Target, a decarboxylase from Rhodococcus: MTLHLPHPFVHEQPRQNIVLDLSALGPGIEDALREVMEQPQLRLIGFRCTLGPGAVDEAIGLMEQVRRDYGVILTELVLHGADGVDLREVVDEALDEACARNRYPRPSVVFTGHAAEPGLRALTKS

Starting minibinder: QIRRFRRDGRPVYEGEAKGIRYYAVSDKNGTVTFIAVADEGAEKYIDELAVIFIRLLAAEARAQ

Backbone model:
Amino acid sequence: MTLHLPHPFVHEQPRQNIVLDLSALGPGIEDALREVMEQPQLRLIGFRCTLGPGAVDEAIGLMEQVRRDYGVILTELVLHGADGVDLREVVDEALDEACARNRYPRPSVVFTGHAAEPGLRALTKS
Amino acid sequence: QIRRFRRDGRPVYEGEAKGIRYYAVSDKNGTVTFIAVADEGAEKYIDELAVIFIRLLAAEARAQ
């Protein structure tokens, strides 16, 4: 490790923390990631995904890719879907396995459901 | 192009184009979650429009 100059990453001004929703971004996530990382006033801290088969594994794999590509460790995983209480044990196991497989520090998990967010019905008519 | 309003006392930014609605929802800690909802068949526009919306959010953050 070479000696660093006074490092600009020690900021005194706040940045806007951002979570990206993976379920809708899909193949566009790389372009969205690049754009967020290019904006010095934005700070990516995590992903949101819709619960489903493989969702946790995909999210952790992408977090590791972000660490490799941008040197940033993401700390928040937001899981959207059912109320989450009935699924916590399954998610905890899947998360531990995905983090071990990717050698990635376990992020904090937040469960969101219809009652915990601006309602899906209020955002979209169904 | 981008609208601001409050929901449950928290700011929400919303954009819509080509069958895609974008939301930037703030929580009590100031973290913004970027959400996109695409109508059927509109998914192909997400990449381009997401970048534009993120640039608009960055401009809003600079203005603050």
């Amino acid at each position: 490790m070479t000696l660093h100059l006074p490092h600009p990453f020690v900021h005194e001004q706040p940045r806007q923390n951002i979570v990206l929703d993976l379920s809708a971004l899909g193949p566009g996530i790389e372009d969205a990631l690049r754009e967020v990382m290019e904006q010095p006033q934005l700070r990516l801290i995590g992903f949101r995904c819709t619960l489903g088969p493989g969702a946790v594994d995909e999210a952790i794999g992408l977090m590791e890719q972000v660490r490799r590509d941008y040197g940033v460790i993401l700390t928040e995983l937001v899981l959207h879907g059912a109320d989450g209480v009935d699924l916590r044990e399954v998610v905890d196991e899947a998360l531990d396995e995905a983090c071990a497989r990717n050698r990635y520090p376990r992020p904090s998990v937040v469960f969101t459901g219809h009652a915990a967010e601006p309602g899906l019905r209020a955002l979209t008519k169904s | 192009q981008i609208r601001r309003f409050r929901r449950d006392g928290r700011p929400v930014y919303e954009g819509e184009a080509k069958g895609i609605r974008y939301y930037a929802v703030s929580d009590k800690n100031g973290t913004v979650t970027f959400i996109a909802v695409a109508d059927e068949g509109a998914e192909k526009y997400i990449d381009e429009l997401a970048v534009i919306f993120i640039r608009l959010l960055a401009a809003e953050a600079r203005a603050q």

All structures and binding changes described here are computed predictions, and none has been confirmed by measurement.

## Position 58

Ala58, in the binder's helix, rests against target Gln39 and Leu42. How does changing alanine 58 to threonine affect recognition of the target?

Recognition is predicted to suffer, so the starting design remains the current lead. The mutant cannot be placed reliably on the target, leaving no contacts to explain the result. Threonine's branched side chain may fit poorly here, and it also suits a helix less well than alanine.

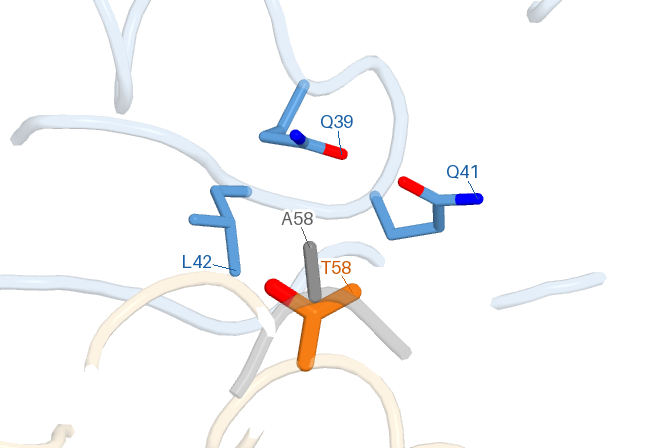
Alanine 58 to threonine, with the old side chain in gray, the new one in orange, and target Gln39, Gln41 and Leu42 in blue. The close-ups each come from a single predicted structure, whose polar contacts are dashed; the text goes by what most predictions agree on, which may be fewer bonds.

## Position 32

Val32, in the binder's fourth strand, touches target Gln16 and Ile18 while its backbone hydrogen-bonds to those of Asn17 and Val19. Does the valine 32 to leucine mutant retain less affinity than the current lead?

No, it is predicted to hold more, and it becomes the current lead. Leu32 keeps the same partners, and its longer side chain may fill the space beside them better. Elsewhere, binder Val25 trades target Pro118 for Leu120 and Leu123, and binder Tyr23 loses its hydrogen bond to the Leu123 backbone.

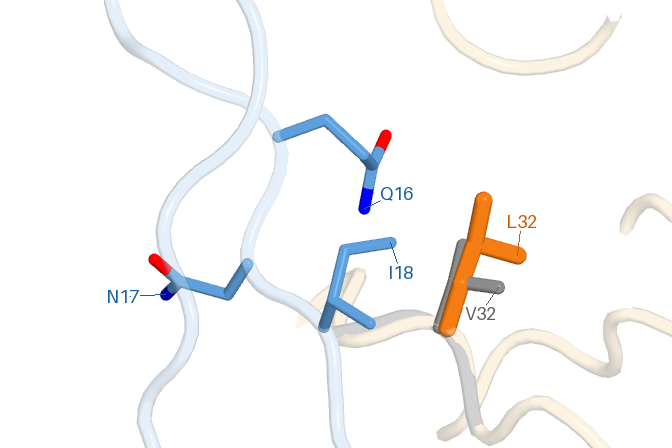
Valine 32 to leucine, beside target Gln16, Asn17 and Ile18.

## Position 25

Val25, in the binder's third strand, now lies against target Leu120 and Leu123. Will valine 25 to threonine let the binder engage more strongly?

No, modelled binding is about as strong, and valine stays. The similarly shaped but more polar threonine makes no lasting target contact, which suggests that this hydrophobic patch contributes little.

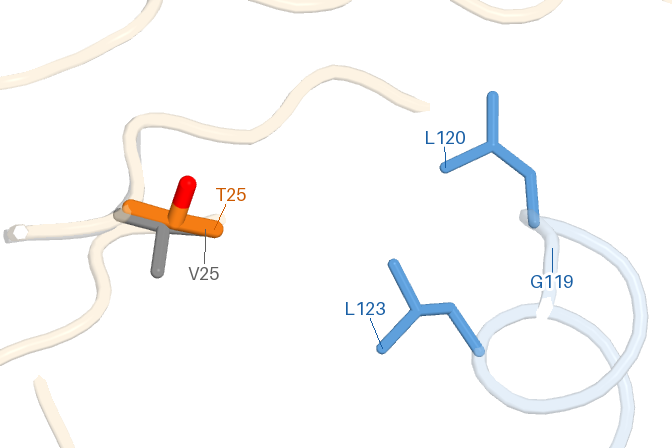
Valine 25 to threonine, near target Gly119, Leu120 and Leu123.

## Position 7

Arg7, in the binder's first strand, touches target Gly119 and hydrogen-bonds to its backbone. Is arginine 7 to phenylalanine likely to hurt the interaction?

No, the predicted interaction stays about the same, and the current lead stands. Phe7 finds no stable partner, while binder Tyr23 gains target Leu120 and binder Val25 loses Leu123. The arginine's hydrogen bond appears dispensable.

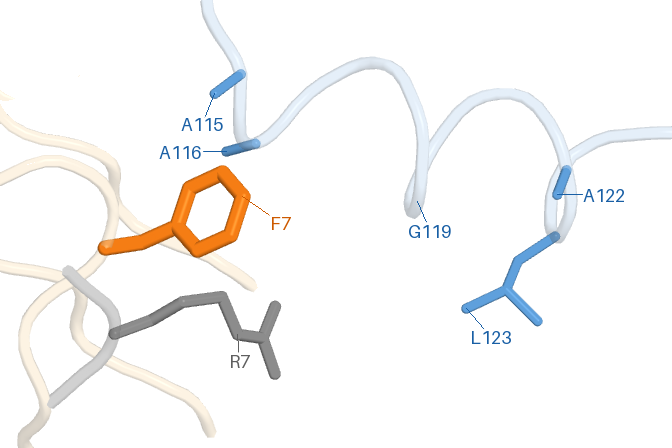
Arginine 7 to phenylalanine, near target Ala115, Gly119 and Leu123.

## Position 54

Ile54, in the binder's helix, nestles against Ala32, Glu35 and Val36 of a target helix. Is isoleucine 54 to glutamate bad news for binding?

Yes, very bad news: predicted binding is far worse, and isoleucine stays. No dependable bound arrangement emerges. A likely reason is that glutamate brings a charge into a largely hydrophobic contact, right beside the target's negatively charged Glu35.

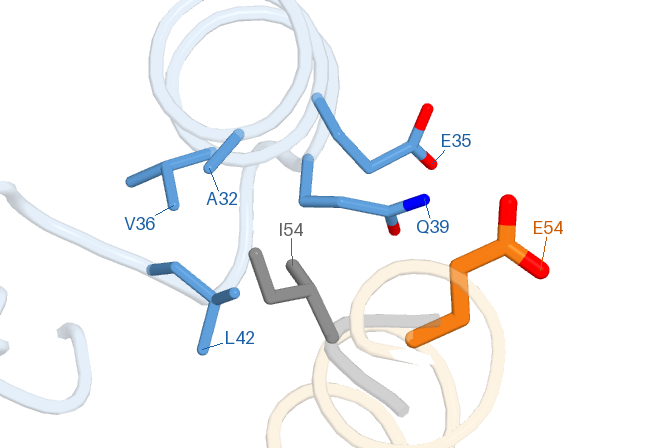
Isoleucine 54 to glutamate, overlaid on the earlier design's pose, with target Ala32, Glu35 and Val36.

## Positions 12 and 47

Val12, in the binder's second strand, has no persistent target contact. Asp47, in its helix, touches target Gly28, hydrogen-bonds to that backbone and sits near the like-charged Asp31. What do valine 12 to isoleucine and aspartate 47 to leucine together do to recognition?

Computed recognition suffers greatly, and neither mutation is kept. The mutant's placement is too uncertain to supply an explanation. Leucine may be awkward at this polar spot, or isoleucine may disturb the binder's fold, but their effects cannot be separated.

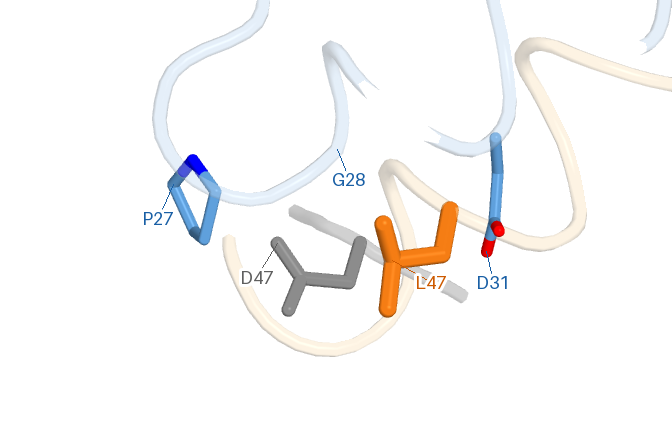
Aspartate 47 to leucine, beside target Pro27, Gly28 and Asp31.

## Alanine at 32

Binder Leu32 contacts target Gln16 and Ile18 and pairs with the backbone of Asn17 and Val19. Does the leucine 32 to alanine mutant retain less affinity than the current lead?

Yes, it is expected to retain less, so leucine stays. The backbone pairing survives, but both side-chain contacts vanish. Binder Val25 also loses target Leu123, while binder Asp47 comes against target Asp31. A methyl group is probably too short to supply the packing that reinforces the paired strands.

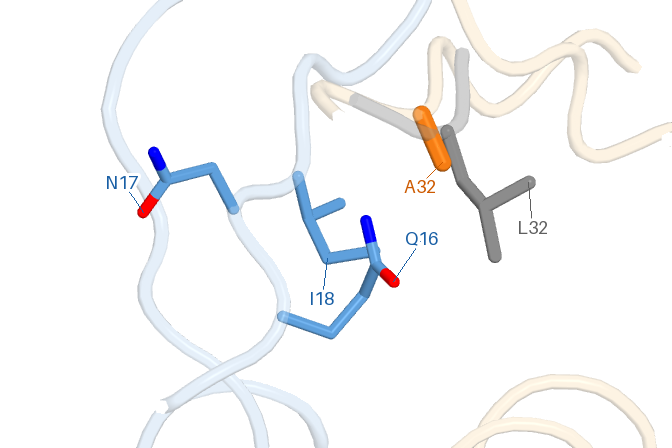
Leucine 32 to alanine, beside target Gln16, Asn17 and Ile18.

## Position 61

Ala61, near the end of the binder's helix, only grazes target Gln16, Gln41 and Leu42. Will alanine 61 to leucine let the binder engage more strongly?

Yes, far more strongly by prediction, and this mutant becomes the current lead. Leu61 settles against target Gln16, while binder Thr31 exchanges target Ile45 for Val19. Leucine favors helices and plausibly fills a gap that alanine left open, joining binder Leu32 around the same glutamine.

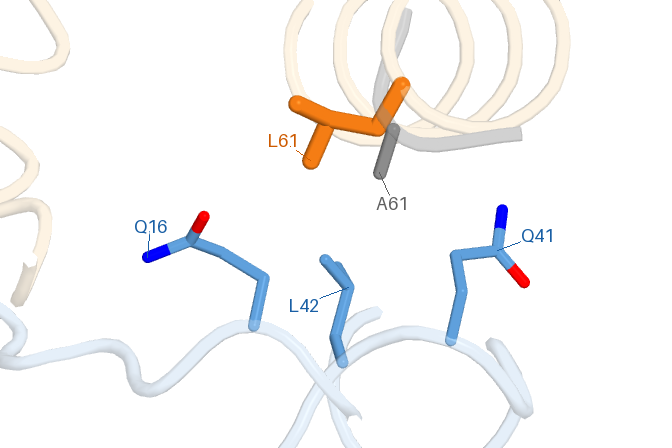
Alanine 61 to leucine, beside target Gln16, Gln41 and Leu42.

## Serine at 32

Binder Leu32 still lies against target Gln16 and Ile18, with backbone bonds to Asn17 and Val19. Is leucine 32 to serine likely to hurt the interaction?

Yes, it is predicted to hurt badly, and leucine is retained. Ser32 keeps the backbone bonds, touches Gln16 and even hydrogen-bonds to it, but loses Ile18. Binder Ala58 also loses its contact and backbone hydrogen bond with target Gln41. The added polar bond apparently cannot replace hydrophobic packing.

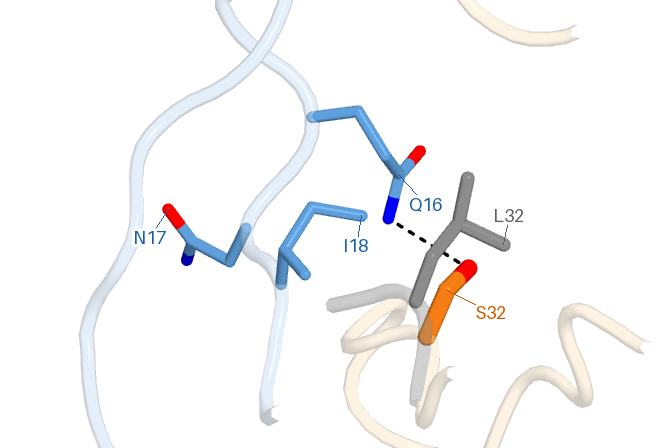
Leucine 32 to serine, beside target Gln16, Asn17 and Ile18.

## Position 31

Thr31, in the binder's fourth strand, touches target Asn17 and Val19. Is threonine 31 to methionine bad news for binding?

Yes, modelled binding is much worse, so threonine stays. Met31 keeps Val19 and reaches target Ile45, but loses Asn17. That exchange alone hardly explains so large a drop. Threonine, branched close to the backbone, may steady the pairing strand better than flexible methionine.

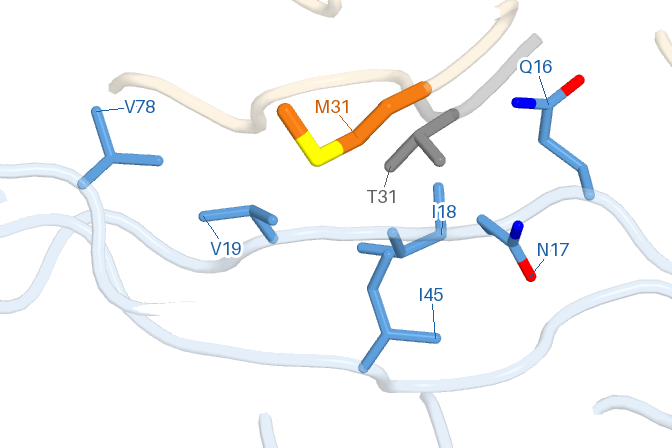
Threonine 31 to methionine, near target Asn17, Val19 and Ile45.

## Position 62

Arg62, late in the binder's helix, leans on target Gln41. How does arginine 62 to proline affect recognition?

Predicted recognition suffers, and the mutation is dropped. Pro62 has no sustained contact with the target. Proline lacks the backbone hydrogen that helical bonding needs, so it may also distort the turn carrying binder Leu61.

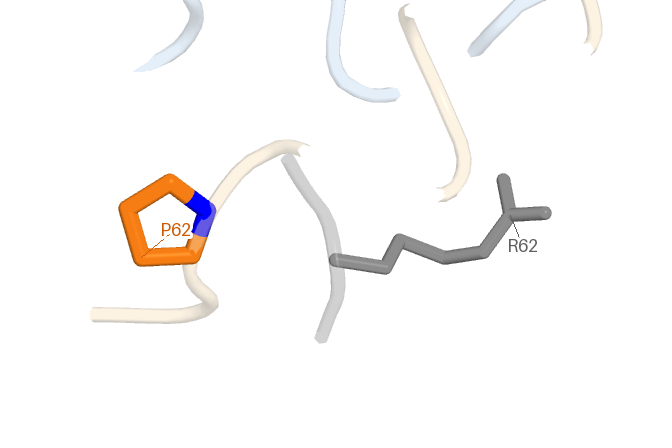
Arginine 62 to proline, with the old binder overlaid on the new pose.

## Position 34

Phe34, in the binder's fourth strand, contacts target Leu20 and pairs with the backbone of Val19 and Asp21. Does the phenylalanine 34 to isoleucine mutant retain less affinity than the current lead?

No, its computed affinity is higher, and it takes over as the current lead. Ile34 preserves those interactions and adds target Ile18. Isoleucine is well suited to strands, and its branched shape probably fits these aliphatic neighbors better than a flat ring.

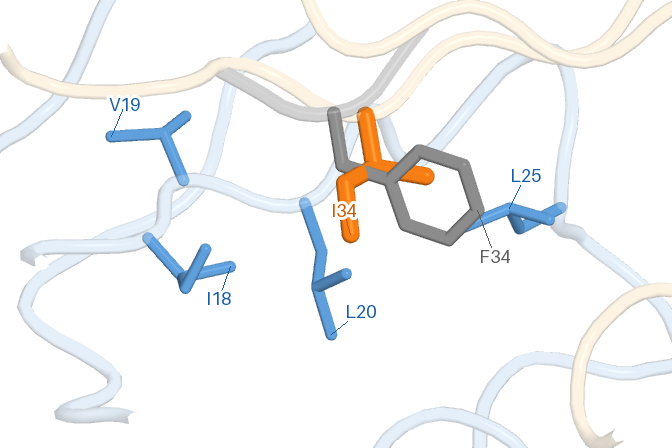
Phenylalanine 34 to isoleucine, beside target Ile18, Val19, Leu20 and Leu25.

## Alanine at 7

In the current lead, binder Arg7 no longer contacts the target consistently. Will arginine 7 to alanine let the binder engage more strongly?

No, it is expected to engage about as strongly, and arginine stays. Ala7 has no regular partner either. Together with the phenylalanine mutant, this suggests that the side chain here matters little.

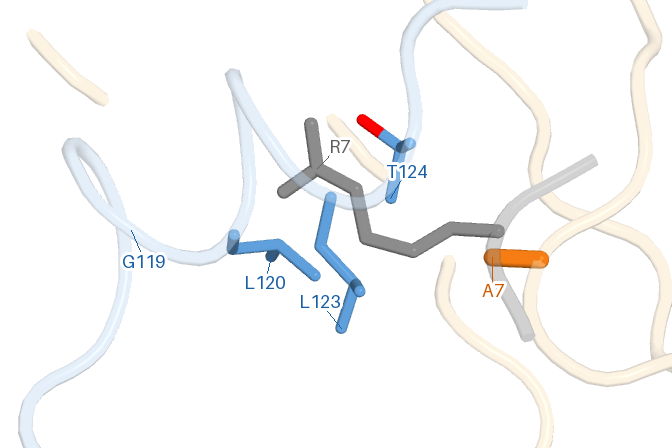
Arginine 7 to alanine, near target Gly119, Leu120, Leu123 and Thr124.

## Position 46

Ile46, in the binder's helix, rests on target Leu25. Is isoleucine 46 to leucine likely to hurt the interaction?

No, the modelled interaction is essentially unchanged, and the current lead stands. Leu46 touches target Pro27 instead, and binder Asp47 stops packing against Gly28. One hydrophobic contact seems to substitute for another.

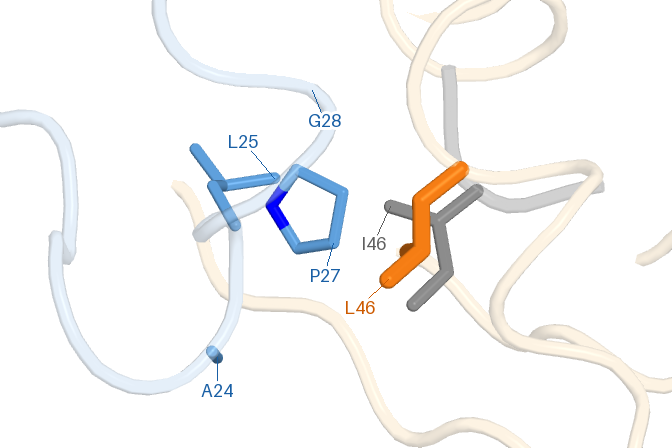
Isoleucine 46 to leucine, near target Ala24, Leu25, Pro27 and Gly28.

## Positions 11 and 47

Binder Pro11 has no lasting target contact, while binder Asp47 touches and hydrogen-bonds to target Gly28, close to Asp31. Are proline 11 to serine and aspartate 47 to alanine bad news for binding?

No, the prediction is neither good nor bad, and neither is carried forward. Ser11 finds no partner, Ala47 merely brushes target Pro27, Gly28 and Asp31, and binder Val37 gains target Thr124. Relief of charge repulsion may offset the lost hydrogen bond, though the paired mutations leave this uncertain.

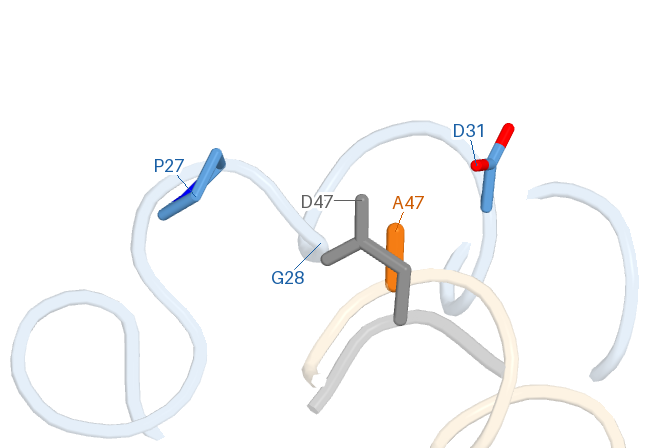
Aspartate 47 to alanine, beside target Pro27, Gly28 and Asp31.

## Positions 22 and 35

Tyr22, in the binder's third strand, scarcely reaches target Leu25, and Ile35, in its fourth, lies against target Asp21. How do tyrosine 22 to phenylalanine and isoleucine 35 to threonine affect recognition?

Recognition is predicted to improve, and both mutations enter the current lead. Phe22 now sits against Leu25, while Thr35 keeps the Asp21 contact and adds a hydrogen bond. Each makes chemical sense, with a hydroxyl removed near a leucine and another supplied to an aspartate, but neither can be credited alone.

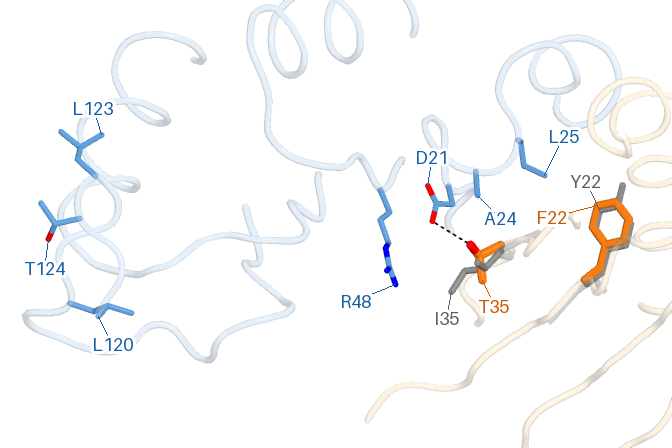
Tyrosine 22 to phenylalanine and isoleucine 35 to threonine, near target Asp21, Ala24, Leu25 and Arg48.

## Position 20

Ile20, in the binder's third strand, has no regular partner on the target. Does the isoleucine 20 to valine mutant retain less affinity than the current lead?

No, predicted affinity is about the same, and isoleucine stays. Val20 likewise makes no stable contact, so trimming it probably matters little. Binder Asp47 is no longer close to target Asp31, without evident benefit.

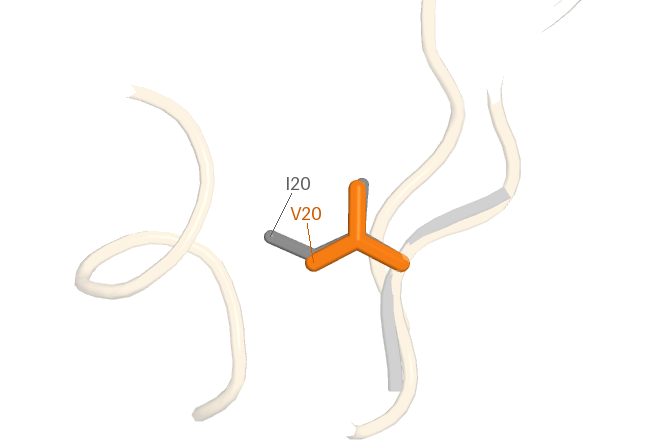
A close-up of isoleucine 20 to valine in the binder.

## Positions 47 and 62

Binder Asp47 touches target Gly28 near the like-charged Asp31, and binder Arg62 touches target Gln41. Will aspartate 47 to alanine and arginine 62 to alanine let the binder engage more strongly?

No, computed binding is about as strong, so the current lead is unchanged. Ala47 only skims target Pro27, Gly28 and Asp31, and Ala62 hardly meets Gln41. Unless the two effects cancel, neither original side chain is essential. This suggests that proline at 62 did its harm through the backbone, and that losing Asp47 does not by itself explain the mutant carrying Ile12 and Leu47.

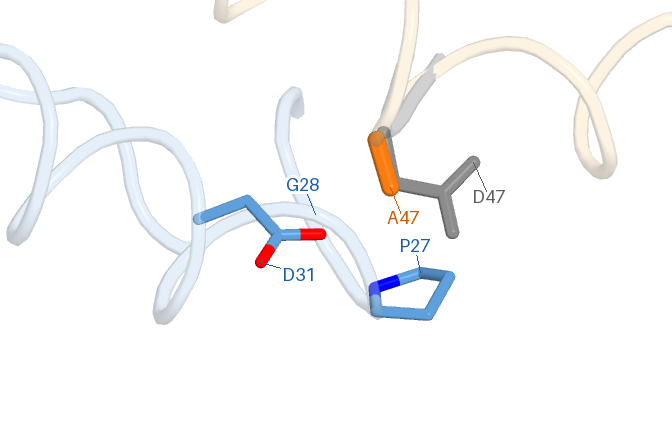
Aspartate 47 to alanine, with target Pro27, Gly28 and Asp31.

## What the predictions favor

The best design carries tyrosine 22 to phenylalanine, valine 32 to leucine, phenylalanine 34 to isoleucine, isoleucine 35 to threonine and alanine 61 to leucine. Its interface is modelled with confidence, and it is predicted to bind far better than the start.

Its sequence: QIRRFRRDGRPVYEGEAKGIRFYAVSDKNGTLTITAVADEGAEKYIDELAVIFIRLLAAELRAQ

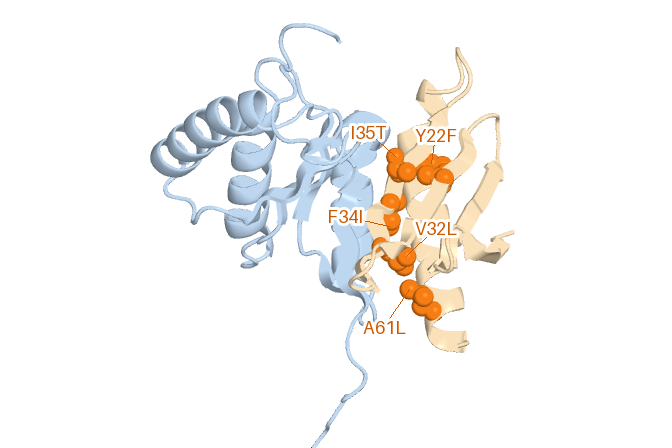
The final complex, with the target pale blue, the binder pale orange and side chains that differ from the start as orange spheres.

The predictions favor a binder strand, residues 30 to 35, running along target residues 16 to 21 and reinforcing its backbone pairing with well-fitted side chains. Binder Leu32 and Ile34 supply aliphatic packing around target Ile18, and threonine is preferred to methionine at 31. Binder Phe22 and Thr35 are favored as a pair, offering a nonpolar ring to target Leu25 and a hydroxyl to Asp21.

On the binder's helix, they favor hydrophobic Ile54 against target Ala32 and Val36, small Ala58, and Leu61 reaching target Gln16. Binder Arg55 forms a salt bridge with target Glu35, though no mutant tests it. Binder positions 7, 20, 25 and 46 tolerate the substitutions tried, as do 47 and 62 with alanine in paired mutants.

The predictions argue against a small or polar residue at binder position 32, methionine at 31, a negative charge at 54, threonine at 58, proline at 62, and isoleucine at 12 combined with leucine at 47.